Mutating a minibinder against a Bacillales response regulator

The target, a response regulator from Bacillales (possibly one domain of it): MKIHLTINSALEETEIHIHAKEYNEHIEKLMKQLQAVQTTMLDGYLQQEIHLIKITDIYSVYAEGAKVFLQTEEQEFESKRKLYELEAQLAKDFARVSKSTLVNINKISSIQMGKIGATELLLENDVSIHVSRKYLKELKRQLGIGREL

The starting binder, 63 residues long: MPEYLERQLRRIESYYRRLEEMIRAGRAGDEEFRGLSIDFKYNVYFFRKSLEAYLEELRRRRQ

Predicted starting complex, target first:
Amino acid sequence: MKIHLTINSALEETEIHIHAKEYNEHIEKLMKQLQAVQTTMLDGYLQQEIHLIKITDIYSVYAEGAKVFLQTEEQEFESKRKLYELEAQLAKDFARVSKSTLVNINKISSIQMGKIGATELLLENDVSIHVSRKYLKELKRQLGIGREL
Amino acid sequence: MPEYLERQLRRIESYYRRLEEMIRAGRAGDEEFRGLSIDFKYNVYFFRKSLEAYLEELRRRRQ
Repeated sequence: MKIHLTINSALEETEIHIHAKEYNEHIEKLMKQLQAVQTTMLDGYLQQEIHLIKITDIYSVYAEGAKVFLQTEEQEFESKRKLYELEAQLAKDFARVSKSTLVNINKISSIQMGKIGATELLLENDVSIHVSRKYLKELKRQLGIGREL
Repeated sequence: MPEYLERQLRRIESYYRRLEEMIRAGRAGDEEFRGLSIDFKYNVYFFRKSLEAYLEELRRRRQ
């Protein structure tokens, strides 16, 4: 198998072009491996089982006492990582909204910033999470909305 | 009821107690109180979704 790499700074994202004589089992395995590299998973613990959880399924990360939880739409899983470790690992897709909580940026439907009242993030599951005042400025910067106001 | 649902109920109770303490302290008008109220509602909703998923699983096992 020949492999060629070309760097082009004009590209918006990395492209992989596969040229093959036929679609066979070797190509199928390669496609599955490439798809796995693009999917990010976290291990989470529930009822003494280890689950592999897609980052795209996680709405929030919540610290409670010494424990940290990964919350999907319908379930939560305990993480063995600390909140600050997950914040760093997930920095592209998650934002800190309070001392105890990260929110998936890609799950935010809207932000309500009233004249009187606490800031809230409406998520795609139609519920809201509070944004602590200390974290609001950085959250706006990560979402790209603070400069336009 | 599974332990993870019991944990969520205890979390809801904790939010309720914090809200009650702020009311007694005359702080129900504070931005912090409103923030806790938002998070309380979130946790109640999350528990309902988790419970619905659990009950649906039990129903499927009977079939």

The site consists mostly of target strands, met by two binder helices. Helix 1 sets Tyr4 against target Leu46 and Gln47, and Arg7 and Arg11 against a patch of rings and acids: target Tyr62, Glu64, Phe69 and Glu76. Helix 2 runs from target Arg133, along the strand from Val127 to His130, to the target loop at Glu73 and Glu74.

All structures and effects here come from computational prediction, not from measurement. Each step mutates the template, the best binder so far.

Step 1. For the binder carrying Arg34Trp/Tyr42Glu/Tyr45His, predicted association is strongly disfavored relative to the template. On helix 2, Tyr42 normally hydrogen bonds to target Ser60 and Gln71 and covers target Val127 to Ile129, while Tyr45 rests on target Asn125 and Val127. The variant cannot be placed reliably. An acid facing those hydrophobic residues is a plausible cause, though any of the mutations may contribute.

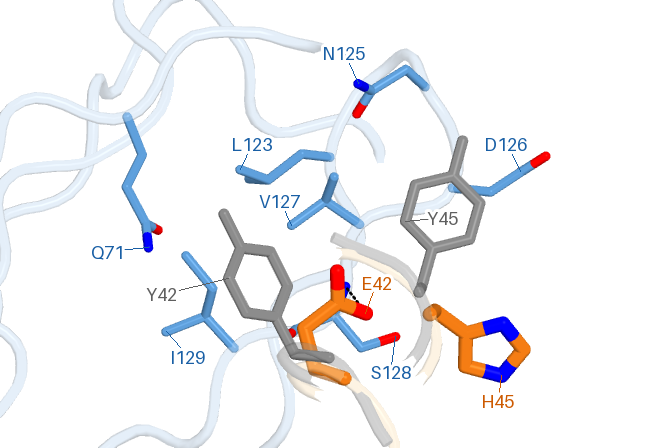
Tyr42Glu and Tyr45His by target Gln71, Asn125, Val127 and Ile129, with old side chains gray, new ones orange and target residues blue. These views use one predicted model apiece and draw its polar contacts as dashes; the text goes by what most predictions agree on, which may be fewer bonds.

Step 2. With Tyr15Val/Arg34Leu/Ile38Tyr, predicted binding worsens. Binder positions 15 and 34 contribute little contact before or after. Tyr38 adds a hydrogen bond to target Glu120 but lacks the isoleucine's contact with target Ile129, and binder Asp39 loses its bond to the target His130 backbone. The larger ring may hold helix 2 off this strand.

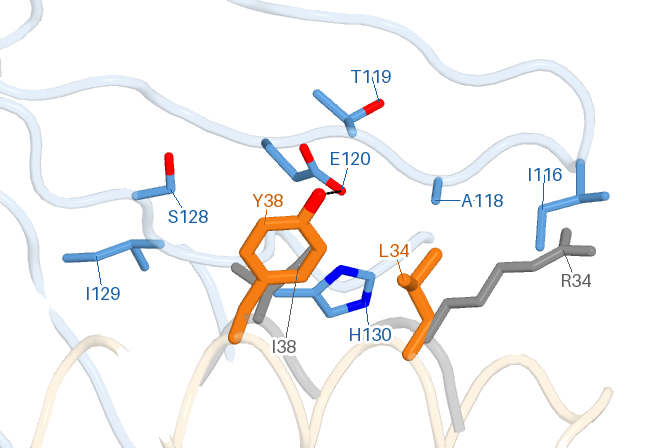
Ile38Tyr and Arg34Leu with target Ala118, Glu120, Ile129 and His130.

Step 3. The Asp39Asn/Ala53Gln variant's modelled engagement with the target fades. The binder adopts a different pose: residue 39 bonds to the backbone of target Asn125 instead of His130, and residue 53 leaves target Glu74. Either helix 2 mutation could cause the shift.

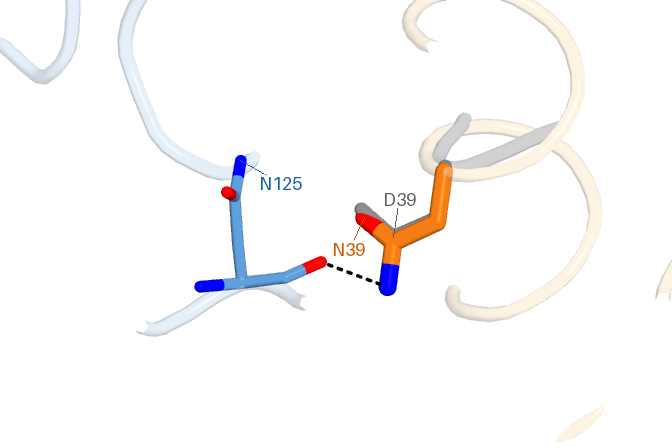
Asp39Asn beside target Asn125, with the old binder laid onto the new pose.

Step 4. The Arg34Ala/Ser50Ala variant's affinity is estimated to be higher than the template's. Arg34 only grazes target Ile116 to Ala118, so trimming it sacrifices little, while Ala50 gives up a hydrogen bond to the target Glu74 backbone. Elsewhere, binder Arg11 and Tyr45 gain bonds to target Tyr62 and Glu73 respectively, although binder Tyr42 loses its bond to target Gln71. Small side chains may let helix 2 settle better. This variant becomes the template.

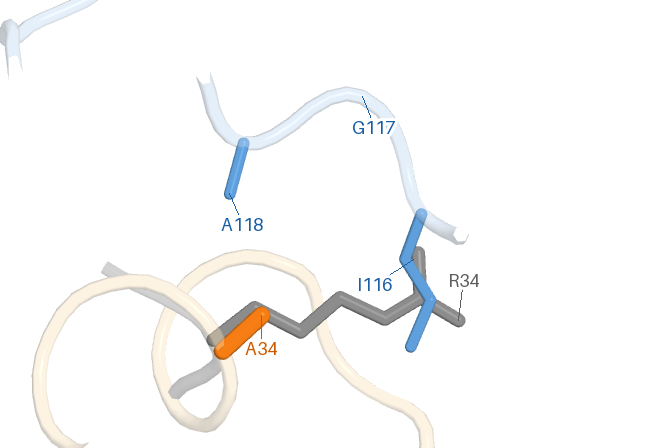
Arg34Ala beside target Ile116, Gly117 and Ala118.

Step 5. It would seem that Gln8Asn/Ala28Leu/Glu31Asp/Asp39Asn leaves predicted affinity lower. Asp31 keeps the salt bridge to target Arg133 but no longer lies against target Gly117 and Ala118, and Asn8 scarcely reaches target Glu76. Asn39 retains the bond to the target His130 backbone, and binder loop residue 28 stays out of contact. The shorter reach at 8 and 31 may explain the loss.

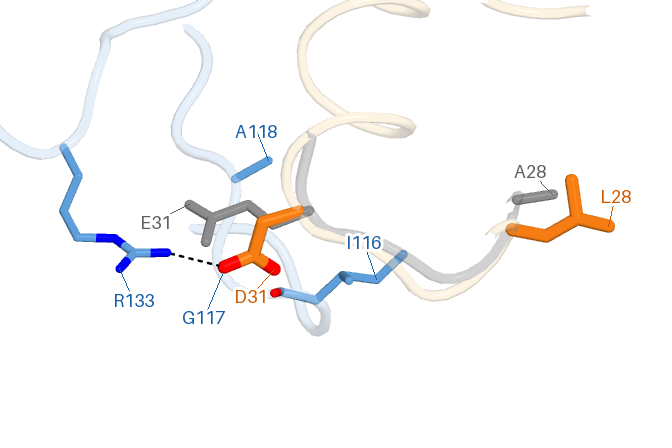
Glu31Asp and Ala28Leu with target Gly117, Ala118 and Arg133.

Step 6. Gly35Ala/Tyr45Asp, within helix 2, is predicted to disfavor binding strongly. Asp45 still touches target Val127 but loses the tyrosine's hydrogen bond to target Glu73 and its contact with target Asn125. It also puts a negative charge near an acidic loop, which is probably costly. Ala35 adds a methyl against target His130 and may crowd it.

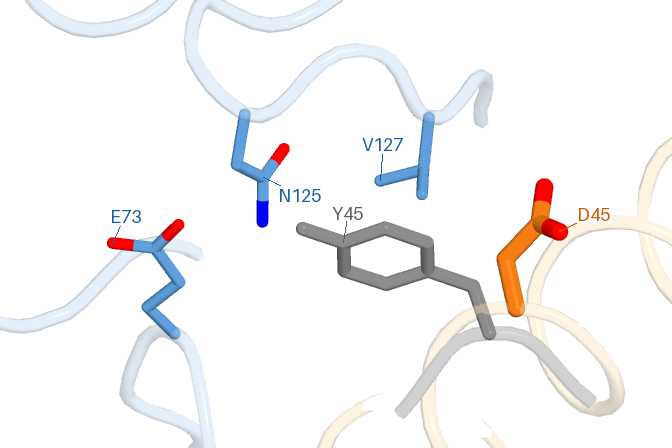
Tyr45Asp with target Glu73, Asn125 and Val127.

Step 7. For the binder carrying Ile38Leu/Tyr42Arg, computed association is disfavored relative to the template. Leucine, branched differently from isoleucine, misses target Ser128 and Ile129. Arg42 still lies on target Val127 and Ile129 but lacks the bond to target Ser60, and binder Asp39 lets go of the target His130 backbone. The fit along this strand appears sensitive to shape.

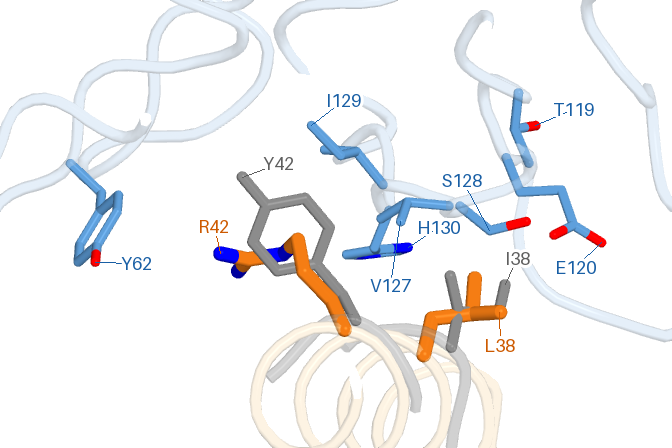
Ile38Leu and Tyr42Arg with target Glu120 and Val127 to His130.

Step 8. With Tyr15Phe/Asp30Glu/Asn43His, predicted binding improves. His43 on helix 2 rests against target Tyr62, whereas the asparagine has no lasting partner. Binder residue 15 stays off the target, and residue 30 still only brushes target Ile116. The new contact between rings is the likeliest source of the gain, though it is not tested alone. All three mutations enter the template.

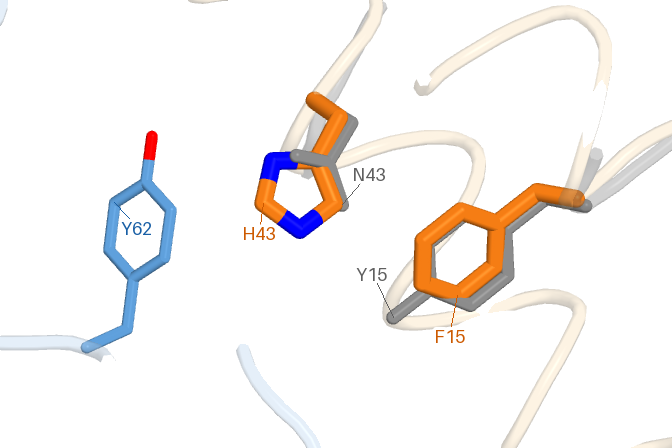
Asn43His and Tyr15Phe with target Tyr62.

Step 9. The Tyr4Phe/Gly35Arg/Tyr42Arg/Lys49Gln variant's modelled engagement fades sharply. No dependable pose emerges, so only the template offers clues. The mutations remove the Tyr42 hydrogen bond to target Ser60 and the Lys49 salt bridge to target Glu73, and put a long side chain where Gly35 skims target Ala118 and His130.

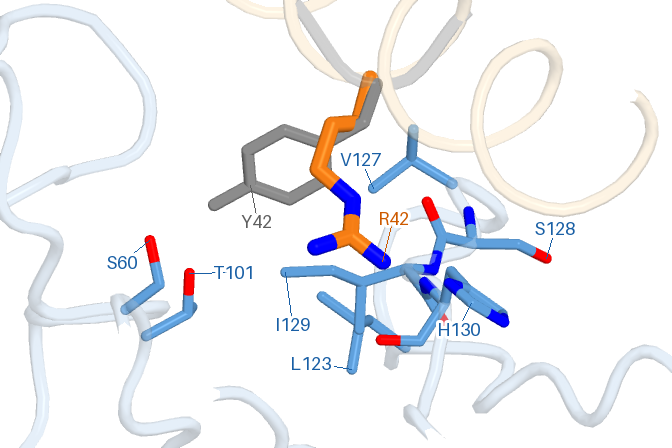
Tyr42Arg by target Ser60, Val127 and Ile129, with the variant laid onto the template's pose.

Step 10. The Arg7Phe/Phe46Thr/Ala50Tyr variant's affinity is estimated to be far below the template's. Phe7 touches target Lys67 but cannot replace the arginine's salt bridge to target Glu76. Thr46 sheds most of the phenylalanine's contacts, while Tyr50 spreads over target Glu74 to Glu76 and bonds to the target Thr72 backbone. The lost charge pair and the added bulk at 50 are both possible causes.

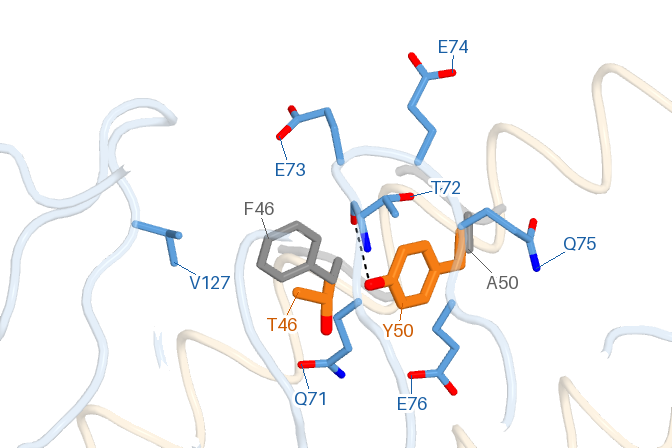
Phe46Thr and Ala50Tyr with target Gln71 to Glu76 and Val127.

Step 11. It would seem that Gln8Met/Leu58Val leaves predicted affinity about where it was. On helix 1, methionine lies against target Glu76 much as glutamine does, and binder residue 58 has no regular contact in either form. The template is unchanged.

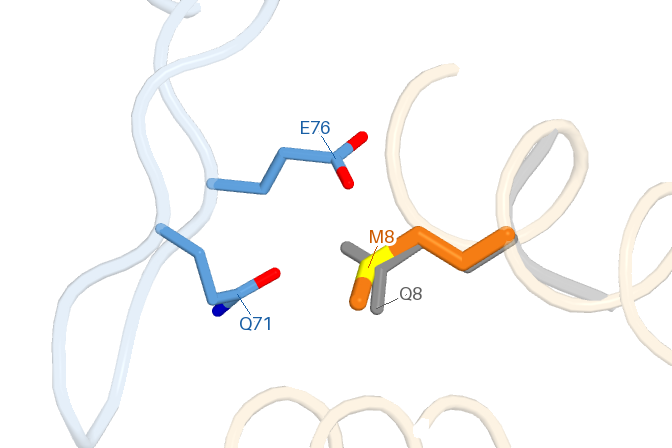
Gln8Met beside target Gln71 and Glu76.

Step 12. Gln8Lys/Gly35Asn, on the binding face, is predicted to disfavor binding. Lys8 stays on target Glu76 and adds a hydrogen bond to target Gln71, while binder Asn35 and Asp39 both gain contact with target His130. These added contacts do not explain the decline, though, as in step 6, position 35 may have little room for a side chain.

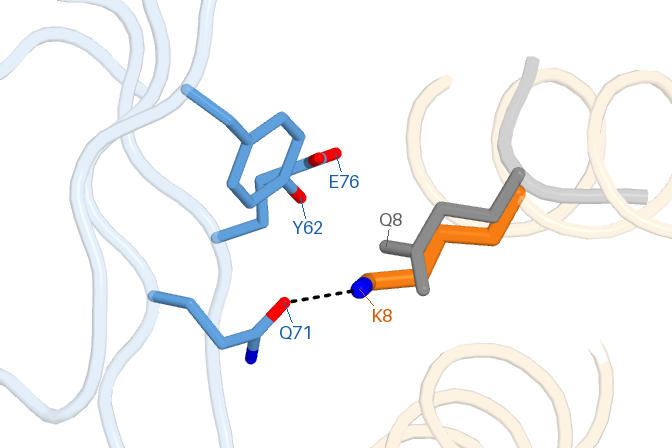
Gln8Lys with target Tyr62, Gln71 and Glu76.

Step 13. For the binder carrying Arg11Lys/Ala50Met, predicted association is strongly disfavored relative to the template. The broad guanidinium group of Arg11 bridges both target Glu64 and Glu76, whereas lysine pairs only with Glu64. Met50 presses on target Glu74 to Glu76, and binder Gln8 loses its contact with Glu76. Keeping the positive charge may not be enough at 11, but bulk at 50 could also be responsible.

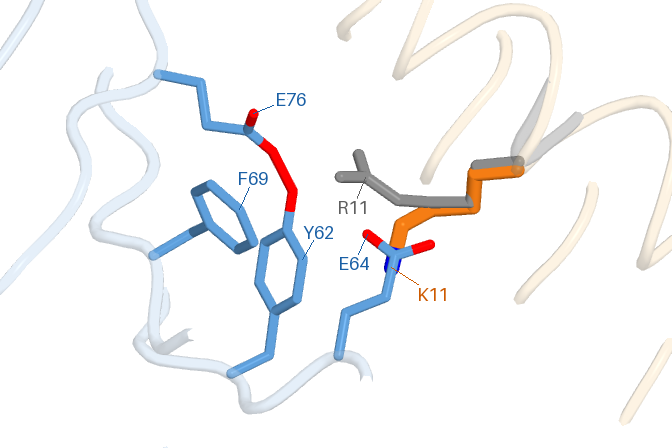
Arg11Lys with target Tyr62, Glu64, Phe69 and Glu76.

Step 14. With Glu30Asp/Phe33Tyr/Lys41Ser/Phe47Tyr, predicted binding holds roughly level. Before and after, binder residues 30 and 41 merely graze target Ile116 and Val127 respectively, and 33 and 47 have no consistent target partner. These peripheral positions seem tolerant, and the template stays as it is.

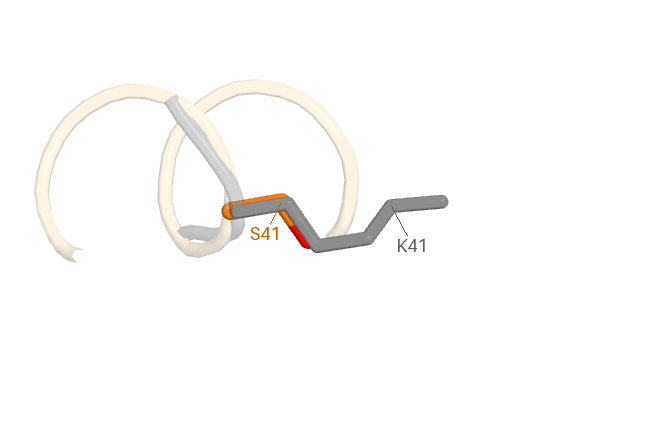
Lys41Ser, with no target residue near enough to draw.

Step 15. The Ala34Ser/Ile38Tyr/Tyr42Arg variant's engagement is expected to fade. Ser34 remains marginal, Tyr38 loses the isoleucine's contacts with target Ile129 and His130, and Arg42 lacks the bond to target Ser60. As in steps 2 and 7, replacing Ile38 coincides with binder Asp39 losing the target His130 backbone, which suggests that isoleucine helps position this bond.

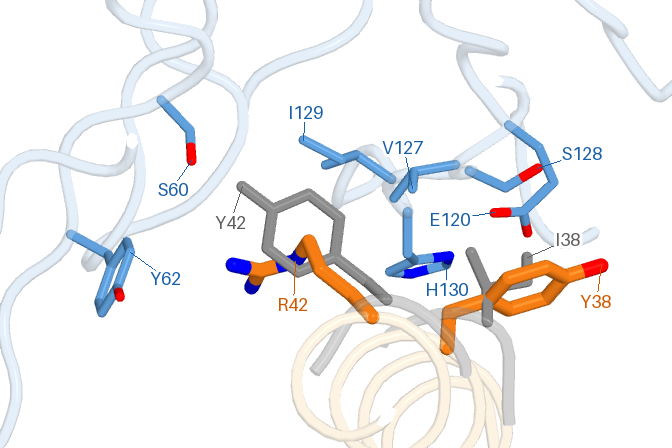
Tyr42Arg and Ile38Tyr with target Ser60, Glu120 and Val127 to His130.

Step 16. The Tyr4Lys/Arg7Asn/Glu30Lys/Glu31Arg variant's affinity is estimated to be much lower than the template's. Its placement on the target is uncertain. Arg31 would put a positive charge opposite target Arg133, Asn7 cannot form the salt bridge to target Glu76, and Lys4 removes the ring from target Leu46 and Gln47. Both helices probably lose anchors at once.

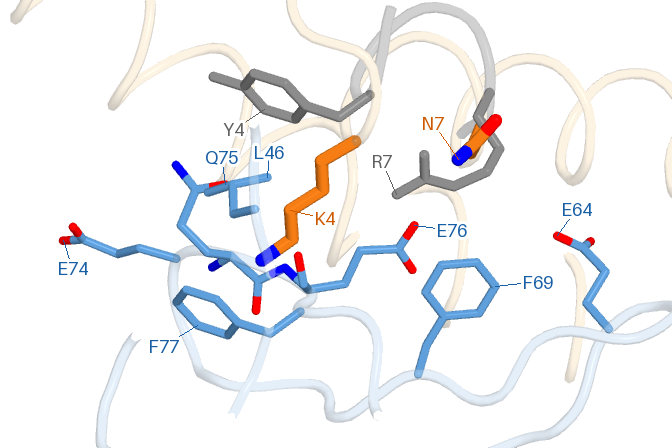
Tyr4Lys and Arg7Asn by target Leu46, Phe69 and Glu76, with the variant laid onto the template's pose.

Step 17. It would seem that Pro2His/Glu31Gln/Ala50Phe leaves predicted affinity far lower. Neutral Gln31 trades the salt bridge to target Arg133 for a bond to the target Ile116 backbone. Phe50 leans on target Gln75, binder Tyr4 leaves target Gln47, and binder residue 2 has little contact either way. The missing charge, the large ring at 50, or both may account for the drop.

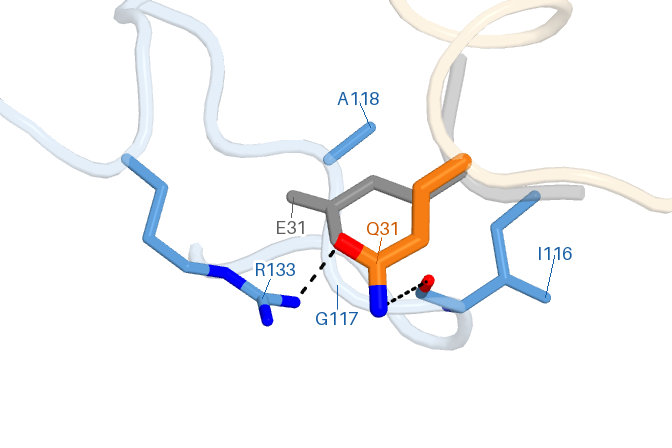
Glu31Gln with target Ile116, Gly117 and Arg133.

Step 18. Gln8Met/Tyr16Phe/Ser37Phe/Phe46Gly, spread over both helices, is predicted to favor binding. Gly46 gives up the ring's contacts with target Tyr59, Gln71, Glu73 and Val127, yet binder Tyr4, Asp39 and Tyr42 gain packing against target Gln75, His130 and Ser60 respectively. Met8 stays on target Glu76, as in the neutral step 11. Removing the ring may let the binder sit closer, though Phe16 and Phe37, both off the interface, could act through the binder's fold. All four mutations enter the template.

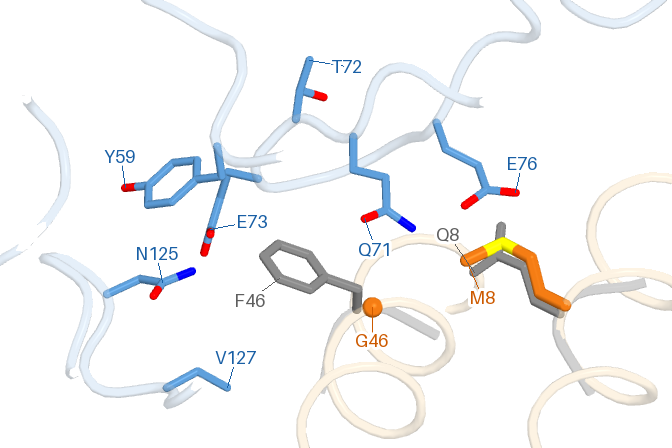
Phe46Gly and Gln8Met with target Tyr59, Gln71, Glu73, Glu76 and Val127.

Step 19. For the binder carrying Arg7Pro/Arg11Tyr/Lys49Arg/Ala53Ser, predicted association is strongly disfavored relative to the template. No trustworthy arrangement of the complex results. Helix 1 loses both arginines that serve the acidic patch of target Glu64 and Glu76, and proline may also distort the helix. These changes probably matter more than the milder ones at 49 and 53.

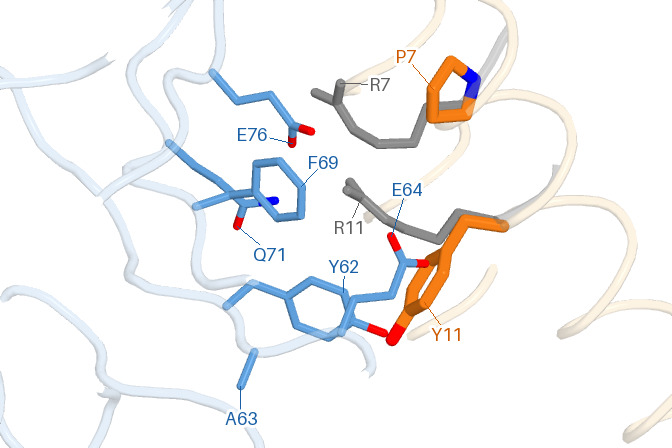
Arg11Tyr and Arg7Pro by target Tyr62, Glu64, Phe69 and Glu76, with the variant laid onto the template's pose.

The best design is that of step 18, which also carries the mutations of steps 4 and 8. It has a confidently modelled interface and is predicted to bind far better than the start.

Its sequence: MPEYLERMLRRIESFFRRLEEMIRAGRAGEEEFAGLFIDFKYHVYGFRKALEAYLEELRRRRQ

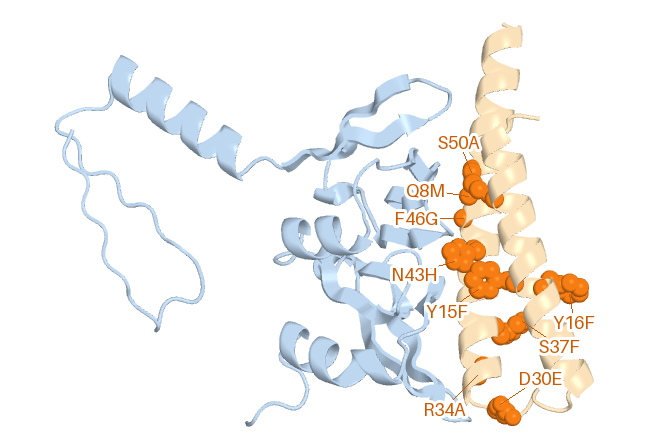
The final complex, with the target pale blue, the binder pale orange and side chains that differ from the start as orange spheres.

Because mutations come in groups, preferences at single positions are inferences. The predictions favor a binder that matches the target's charges: Arg7 and Arg11 at the patch of target Glu64 and Glu76, Glu31 at target Arg133, and Lys49 at target Glu73. Along the target strand from Val127 to His130, they favor branched Ile38, Asp39 bonded to the backbone, and Tyr42 and Tyr45, which combine ring packing with hydrogen bonds to target Ser60 and Glu73. Binder Tyr4 on target Leu46 and binder His43 on target Tyr62 complete the face.

Around these anchors the predictions favor small binder residues, with alanine at 34 and 50 and glycine at 35 and 46. They disfavor variants that remove or reverse the paired charges, put acids at 42 or 45, reshape Ile38, place proline in helix 1, or add bulk at 35 or 50, even when the larger side chain makes new contacts.